The target is YhbY, an RNA-binding protein from Escherichia coli: MNLSTKQKQHLKGLAHPLKPVVLLGSNGLTEGVLAEIEQALEHHELIKVKIATEDRETKTLIVEAIVRETGACNVQVIGKTLVLYRPTKERKISLPR

The starting binder is an antibody Fv with heavy and light variable domains: VH: QVQLQESGPGLVKPSETLSLTCTVSGFKLIISLWHWVRQAPGKGLEWLGVIRKRVKPIYNTPFTSRLTISVDTSKNQFSLKLSSVTAADTAVYYCARSEADAPTHWGQGTLVTVSS VL: EIVLTQSPDFQSVTPKEKVTITCRASQSVGLGQHWYQQKPDQSPKLLIKHAKDLHSGIPSRFSGSGSGTDFTLTINSLEAEDAATYYCQQSFFFLMTFGQGTKLEIK

Computed backbone of the complex, before any changes:
């Protein structure tokens, strides 16, 4: 799924007041964390995941793994926070055209 | 006390499907992660995959085309099916439970032999 | 795939000695590393969780250390019952992997 610049900007605006619903730290992208991300995407479509890793290379690998395994779009990475979007059949979030 | 018990046929013919069930007692399946791990005779541990209720299973890469893990919450059971088996799939199969990462509770294991 | 390489593969040891087993990960696994003990014909038993946290019911002679790529299991004053195979495991990336195992035997 590809998002236009306008659609990403809209999602960034909606994400701004959200708090992270999943925290990933020194224990990593475990099966439990991935399961939490999947469930959160099904419920909310747009979520924040906090990635509190020790270094940038590890964060990059984690972000890539999350996107690959969930099929979610990487809306934004700011510092240690990843903003993910995955629409459901209910289309809870309306995107601009 | 959480207890896990593997069950299923101990002998499977090549090219057929290996099918095992793990019965869980003393704990509900709803909040834990349920794993399958195997160990070929004289070899190390090999993680196969994991399932959580209402979340798609995660399979180890070599098994993605052959492995199905499923849950039956009414029976407090989870299952493994491994298709197109060969002699290389002969192993002791363990089911295990974790909260988020490291498996902490293990079944006793069941030997499955793949032989003509 | 994250490969875990244990050292040594095999060690013959005398009771009351200090034993050290190492585990090296092919890339950083943070603190998402664990140690298991497996005796013949038994299921694996968790010893150390998250590199250094002693699991409930495990004797204090076992300890773990390390982070990132290099991890160590230490048995202070080995006992005869500690003869077993020891496995390193990582869960930092959800596709869990185990090390090849280290077999300890008593002289």
């Amino acid at each position: 799924m590809n998002l236009s610049t306008k659609q990403k900007q809209h999602l960034k605006g909606l994400a701004h007041p959200l708090k992270p619903v999943v925290l990933l730290g020194s224990n990593g992208l475990t099966e439990g964390v991935l399961a939490e991300i999947e469930q959160a995407l099904e419920h909310h479509e747009l979520i924040k995941v906090k990635i509190a890793t020790e270094d940038r290379e590890t964060k990059t690998l984690i972000v890539e793994a999350i996107v690959r395994e969930t099929g979610a779009c990487n809306v934004q990475v700011i510092g240690k926070t990843l903003v993910l979007y995955r629409p459901t059949k209910e289309r809870k979030i309306s995107l601009p055209r | 006390q959480v207890q896990l018990q593997e069950s299923g046929p101990g002998l499977v013919k090549p090219s057929e499907t290996l099918s095992l069930t793990c019965t869980v007692s003393g704990f509900k399946l709803i909040i834990s992660l349920w794993h399958w791990v195997r160990q070929a005779p004289g070899k190390g541990l090999e993680w196969l995959g994991v399932i959580r209720k209402r979340v798609k299973p995660i399979y180890n890469t070599p098994f993605t085309s052959r492995l199905t893990i499923s849950v039956d919450t009414s029976k407090n059971q989870f299952s493994l099916k491994l298709s197109s088996v060969t002699a290389a799939d002969t192993a002791v199969y363990y089911c295990a439970r974790s909260e988020a990462d490291a498996p902490t509770h293990w079944g006793q294991g069941t030997l499955v032999t793949v032989s003509s | 795939e994250i490969v875990l390489t244990q050292s040594p593969d095999f060690q013959s040891v005398t009771p009351k000695e200090k034993v050290t087993i190492t585990c090296r990960a092919s890339q950083s696994v943070g603190l998402g590393q664990h140690w298991y003990q497996q005796k013949p014909d038994q299921s694996p038993k968790l010893l150390i969780k998250h590199a250094k946290d002693l699991h409930s019911g495990i004797p204090s002679r076992f300890s773990g250390s390390g982070s990132g790529t290099d991890f160590t299991l230490t048995i202070n004053s080995l006992e005869a019952e500690d003869a077993a195979t020891y496995y390193c495991q990582q869960s930092f990336f959800f596709l869990m992997t185990f090390g090849q195992g280290t077999k300890l035997e008593i002289k």

The site on YhbY combines a loop, Gly25 to Thr30, with neighboring helices. These offer hydrophobic side chains such as Leu34, Leu61 and Ile62 alongside charged Glu31, Glu38, Arg68 and Glu69.

Numbering runs sequentially along each chain, not by an antibody scheme. Residues marked heavy or light belong to the binder, and the rest to the target. No experiments stand behind these structures or binding outcomes; both are predictions.

## Design 1: heavy Arg52Lys

Heavy Arg52, in CDR-H2, only grazes target Gly32, Ala35, Glu36 and Gln39. Introduced here, lysine is a neutral change for predicted binding. It keeps the positive charge and still brushes Ala35 and Gln39, so little seems to be lost.

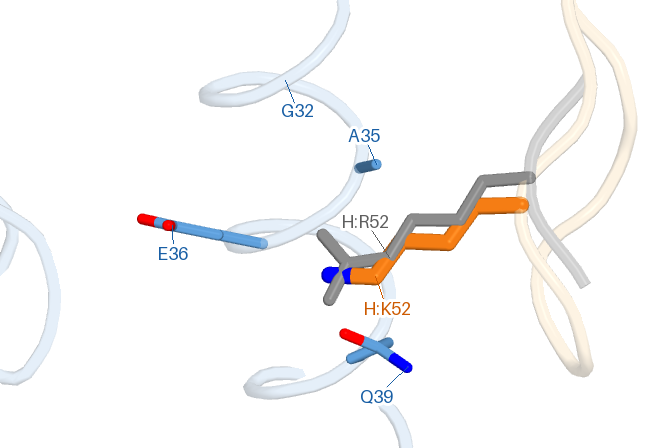
Heavy Arg52Lys beside Gly32, Ala35, Glu36 and Gln39, with the old side chain gray, the new one orange and target residues blue. Dashes in these pictures mark polar contacts in a single prediction; the text counts only contacts that most of the models share.

## Design 2: light Leu31Tyr

Light Leu31, in CDR-L1, rests against target Ser26, and their backbones share a hydrogen bond. With tyrosine, computed binding comes out far weaker than for the current lead, still the starting design. No reliable pose emerges, though the ring may be too bulky for this close approach.

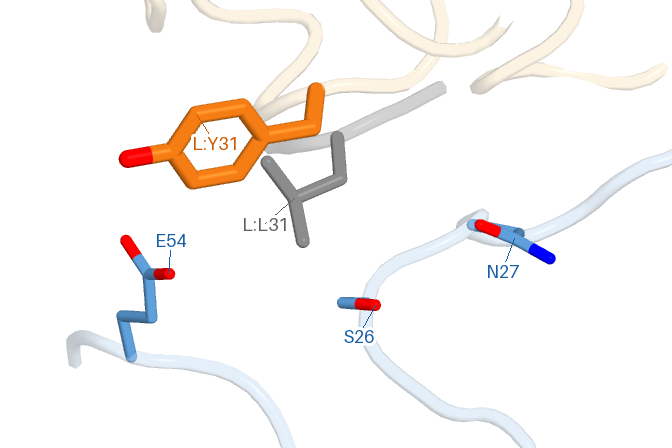
Light Leu31Tyr with target Ser26, Asn27 and Glu54.

## Design 3: heavy Asp101Asn

Heavy Asp101, in CDR-H3, lies against target Thr30. When asparagine takes its place, predicted binding probably worsens. The amide keeps that contact and hydrogen-bonds to the Glu31 backbone, but the pose shifts. Heavy Trp47 and heavy Val50 leave Glu31, while heavy Arg52 gains a salt bridge to Glu69. The rearrangement may cost more than it returns.

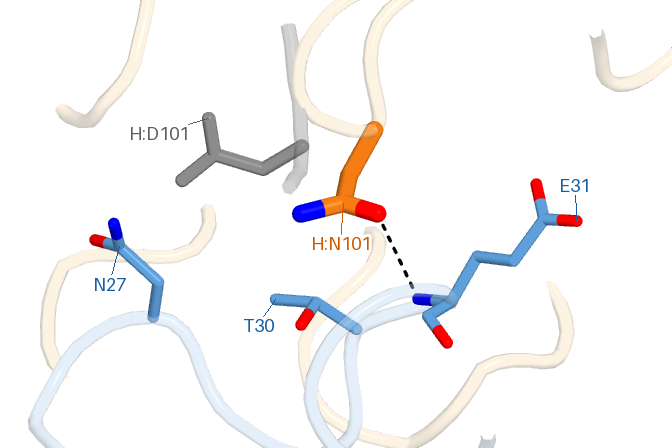
Heavy Asp101Asn with target Asn27, Thr30 and Glu31.

## Design 4: heavy Lys56Met

Heavy Lys56, in CDR-H2, forms a salt bridge with target Glu38 and a hydrogen bond to the Glu69 backbone. The methionine variant keeps its predicted affinity. Methionine makes no lasting contact, suggesting that those bonds add little, as is common when water competes for charged groups.

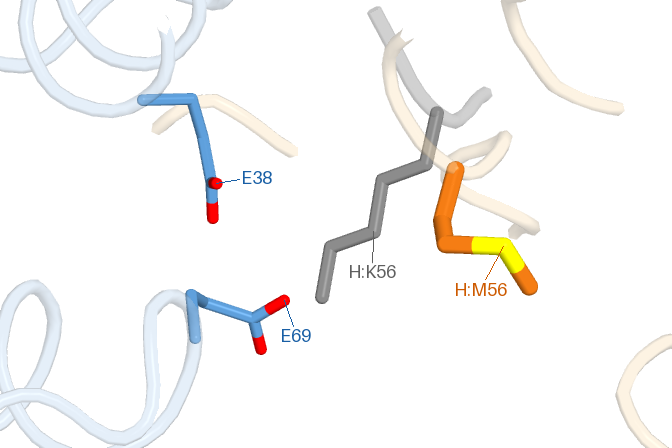
Heavy Lys56Met with target Glu38 and Glu69.

## Design 5: light Lys52Ser

Light Lys52, in CDR-L2, has no stable contact with the target. Serine probably impairs modelled binding. It makes no stable contact either, and heavy Val55 loses touch with Gln39. The contacts explain little, though losing a positive charge could matter against an acidic site.

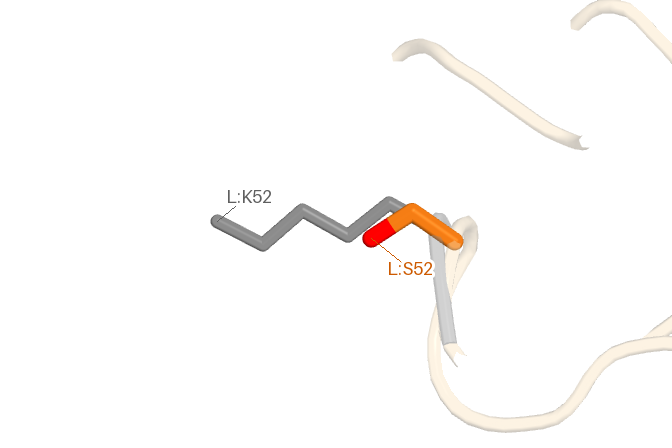
Light Lys52Ser, with no target residue close enough to draw.

## Design 6: light Phe94Tyr

Light Phe94, in CDR-L3, nestles among target Leu29, Glu31, Leu34 and Glu69, with a backbone hydrogen bond to Leu29. Tyrosine here is a neutral change for predicted binding. It preserves these contacts, reaches Ala65 and hydrogen-bonds to Arg68 and Glu69. The new bonds may only repay the cost of stripping water from the hydroxyl.

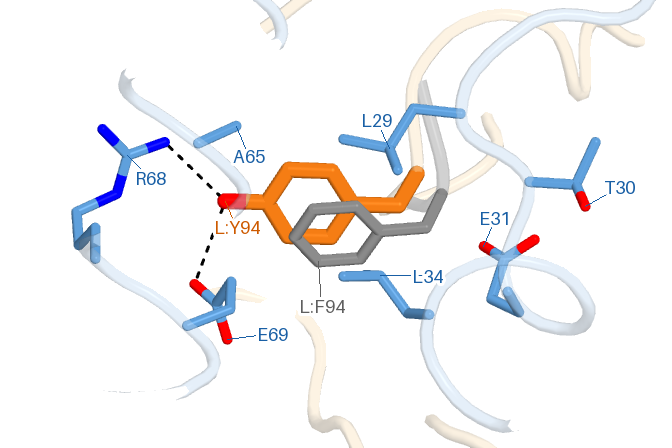
Light Phe94Tyr with target Leu29, Glu31, Leu34, Ala65, Arg68 and Glu69.

## Design 7: heavy Leu33Val

Heavy Leu33, in CDR-H1, leans on target Glu31. With valine, computed binding comes out stronger, and this design becomes the current lead. Valine still touches Glu31, while heavy Trp47 and heavy Val55 shed contacts. A shorter side chain may let the interface settle more comfortably, but the contacts alone do not explain the gain.

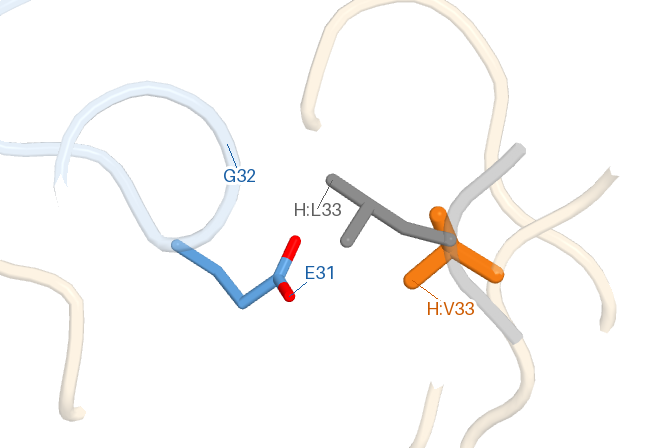
Heavy Leu33Val with target Glu31 and Gly32.

## Design 8: light Leu31Asn

This replacement returns to light Leu31 and its backbone pairing with target Ser26. With asparagine, predicted binding worsens sharply, and no dependable pose is found. Since a large aromatic and a small polar residue both fare badly, the position likely needs leucine's shape as well as its hydrophobicity.

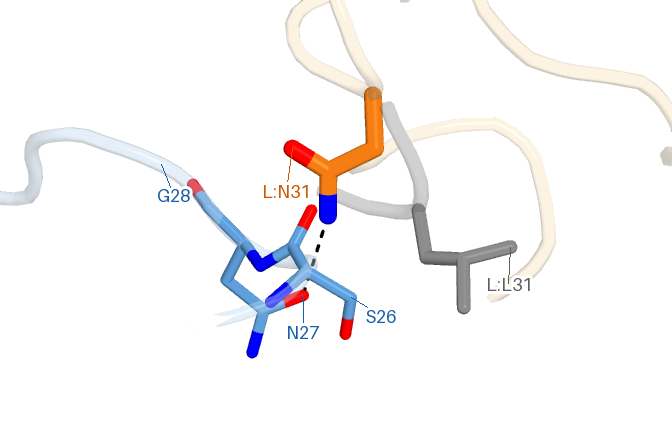
Light Leu31Asn with target Ser26, Asn27 and Gly28.

## Design 9: heavy Ile58Asn

Heavy Ile58, in CDR-H2, touches target Glu31 and Leu34 in the starting design but has no steady partner in the current lead. The asparagine variant gains predicted affinity and is carried forward. Its amide hydrogen-bonds to Glu69, and the light Phe93 backbone gains a bond to Arg68. A polar group plausibly suits this charged patch better than an idle hydrocarbon.

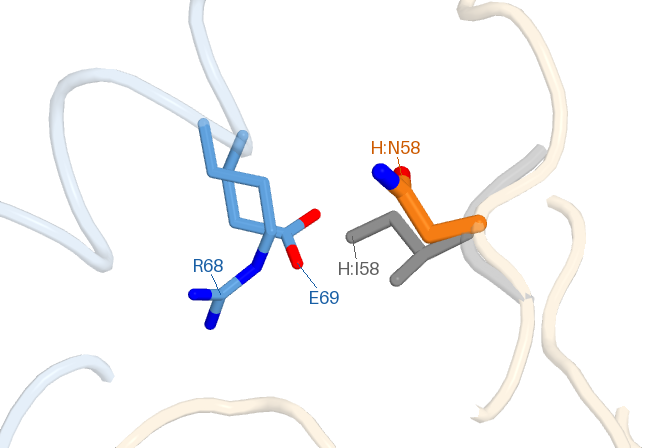
Heavy Ile58Asn with target Arg68 and Glu69, the old binder laid onto the new pose.

## Design 10: light Ser28Tyr

Light Ser28, in CDR-L1, touches target Thr58. Tyrosine is predicted to improve binding and joins the current lead. It lies against both Thr58 and Glu54, likely covering surface that serine cannot reach.

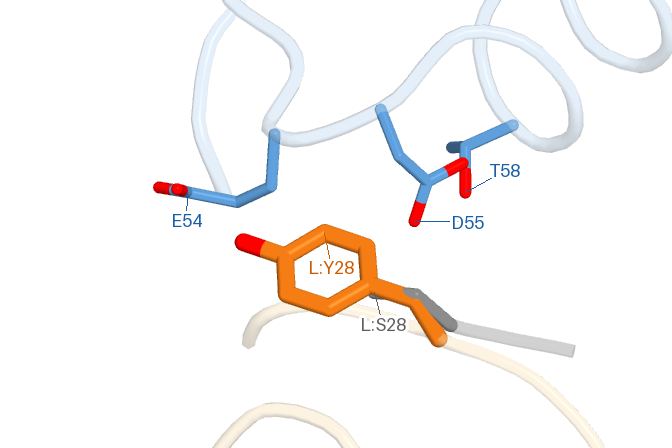
Light Ser28Tyr with target Glu54, Asp55 and Thr58.

## Design 11: heavy Lys56Arg

In the current lead, heavy Lys56 no longer holds a stable target contact. Introducing arginine is neutral for computed binding. It hydrogen-bonds to the Arg68 backbone, but heavy Arg52 loses the salt bridge and hydrogen bond it now makes with Glu69. Gain and loss may cancel, and lysine stays.

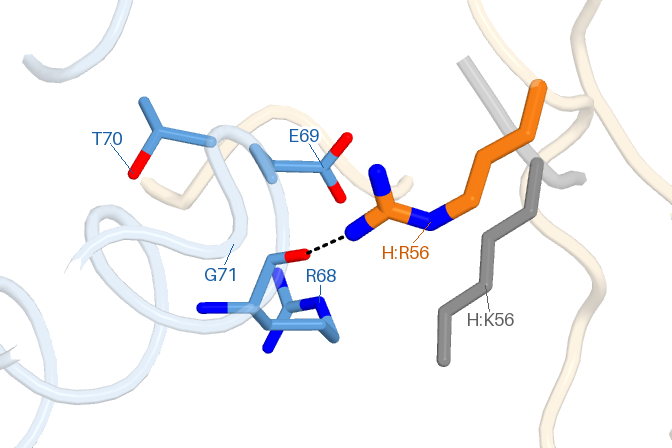
Heavy Lys56Arg with target Arg68, Glu69, Thr70 and Gly71.

## Design 12: heavy Ala100Lys

Heavy Ala100, in CDR-H3, now just skims target Glu31. With lysine, predicted binding comes out slightly stronger than for the current lead, and the replacement is kept. Contact remains marginal, so the small benefit may reflect longer-range attraction to the glutamate.

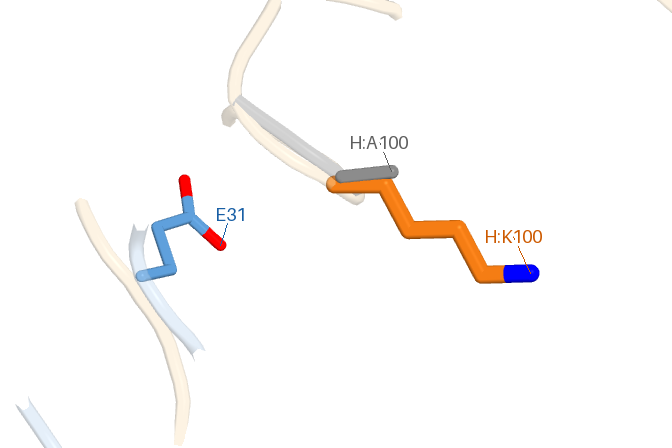
Heavy Ala100Lys with target Glu31.

## Design 13: light Phe93Leu

Light Phe93, in CDR-L3, covers target Leu61 and Ile62 while its backbone bonds to Arg68. When leucine replaces it, modelled binding holds, leaving the current lead unchanged. Leucine keeps these contacts and adds Ala65, suggesting that this hydrophobic patch does not require an aromatic ring.

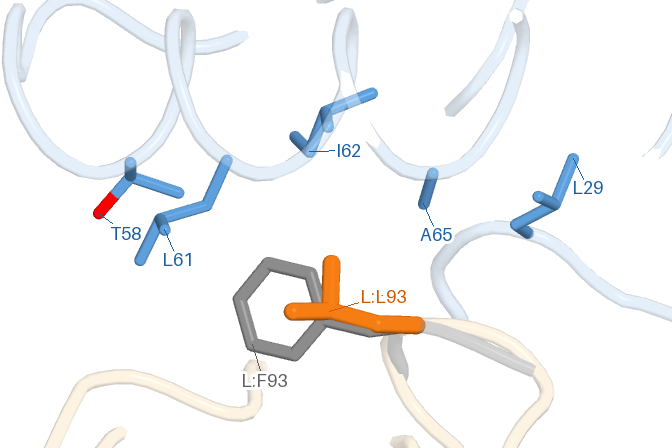
Light Phe93Leu with target Leu29, Thr58, Leu61, Ile62 and Ala65.

## Design 14: light Phe94Val

Light Phe94 still sits among target Leu29, Glu31, Leu34 and Glu69. The valine variant suffers a large loss of predicted affinity. Of those four it reaches only Leu29 and Glu69, and heavy Arg52 and heavy Asn58 each lose a contact. Valine is likely too short to fill the ring's space.

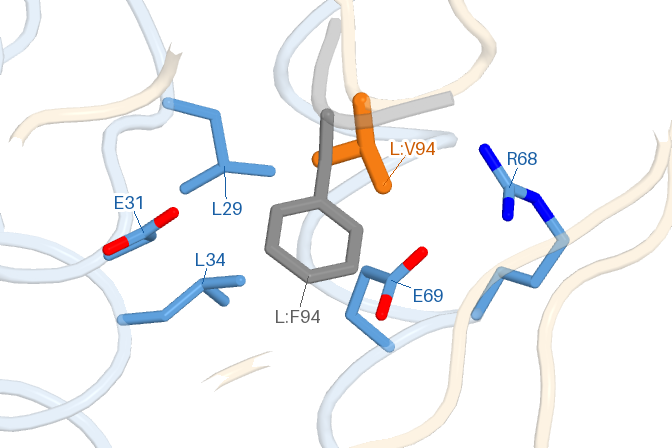
Light Phe94Val with target Leu29, Glu31, Leu34, Arg68 and Glu69.

## Design 15: light Phe94Met

Here the same ring, with the same four partners, gives way to flexible methionine. The replacement is expected to impair binding severely. Methionine touches all four plus Thr30, although heavy Arg52 loses its bond to the Glu69 backbone and heavy Asn58 leaves Arg68. Reach alone seems insufficient: with tyrosine tolerated, the likely requirement is a flat, rigid ring.

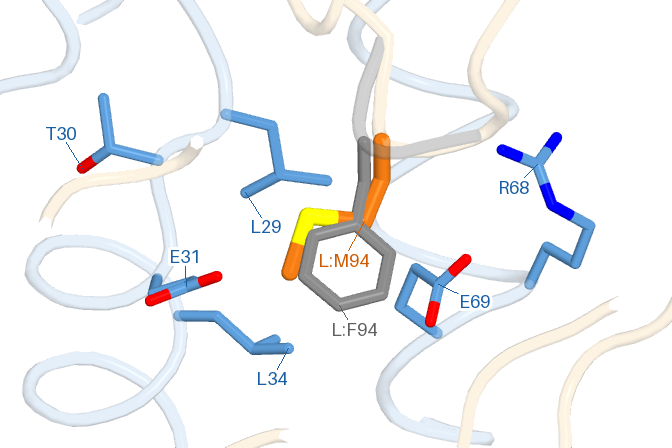
Light Phe94Met with target Leu29, Thr30, Glu31, Leu34, Arg68 and Glu69.

## Design 16: light Phe93Lys

Light Phe93 lies over target Leu61 and Ile62. Introduced here, lysine is a major setback for predicted binding. There is no trustworthy pose to inspect, but since leucine is tolerated, the likely problem is placing a charge against hydrophobic surface.

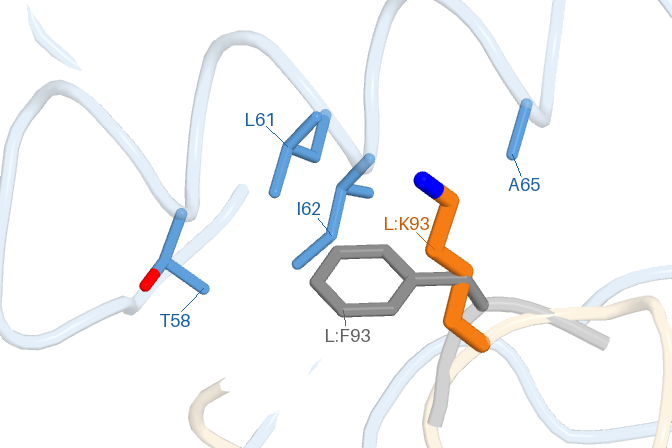
Light Phe93Lys with target Thr58, Leu61, Ile62 and Ala65.

## What YhbY wants from a binder

The best design combines heavy Leu33Val, heavy Ile58Asn, heavy Ala100Lys and light Ser28Tyr, and is predicted to bind far better than the start.

Its sequence is: VH: QVQLQESGPGLVKPSETLSLTCTVSGFKLIISVWHWVRQAPGKGLEWLGVIRKRVKPNYNTPFTSRLTISVDTSKNQFSLKLSSVTAADTAVYYCARSEKDAPTHWGQGTLVTVSS VL: EIVLTQSPDFQSVTPKEKVTITCRASQYVGLGQHWYQQKPDQSPKLLIKHAKDLHSGIPSRFSGSGSGTDFTLTINSLEAEDAATYYCQQSFFFLMTFGQGTKLEIK

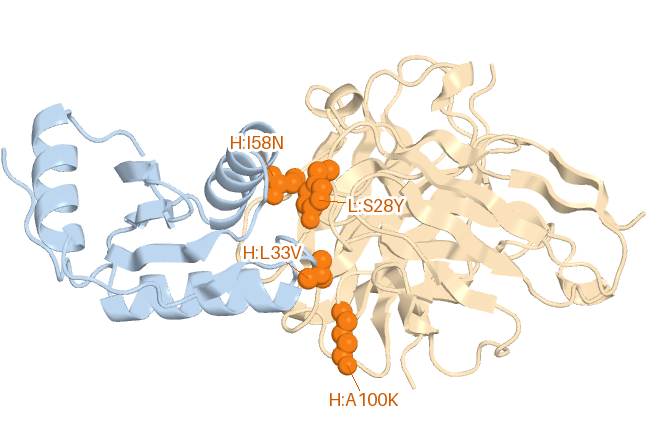
The final complex, with the target pale blue, the binder pale orange and side chains that differ from the start as orange spheres.

The predictions favor a hydrophobic core supplied by the light chain. That means an aromatic ring at light 94 against target Leu29 and Leu34, phenylalanine or leucine at light 93 over Leu61 and Ile62, and leucine at light 31 beside Ser26. Light Phe92 spans the target loop, Thr58 and Ile62, though no replacement tests it.

Around that core, they favor compact valine at heavy 33 beside Glu31, an amide at heavy 58 to bond with Glu69, tyrosine at light 28 over Thr58 and, slightly, lysine at heavy 100. Heavy Arg52 bridges Glu38 and Glu69 in the final model, while heavy 56 tolerates both replacements tried. Heavy Asp101 and light Lys52 are probably best retained.

The predictions argue most strongly against lysine at light 93, tyrosine or asparagine at light 31, and giving up the ring at light 94, even for a side chain that touches the same target residues.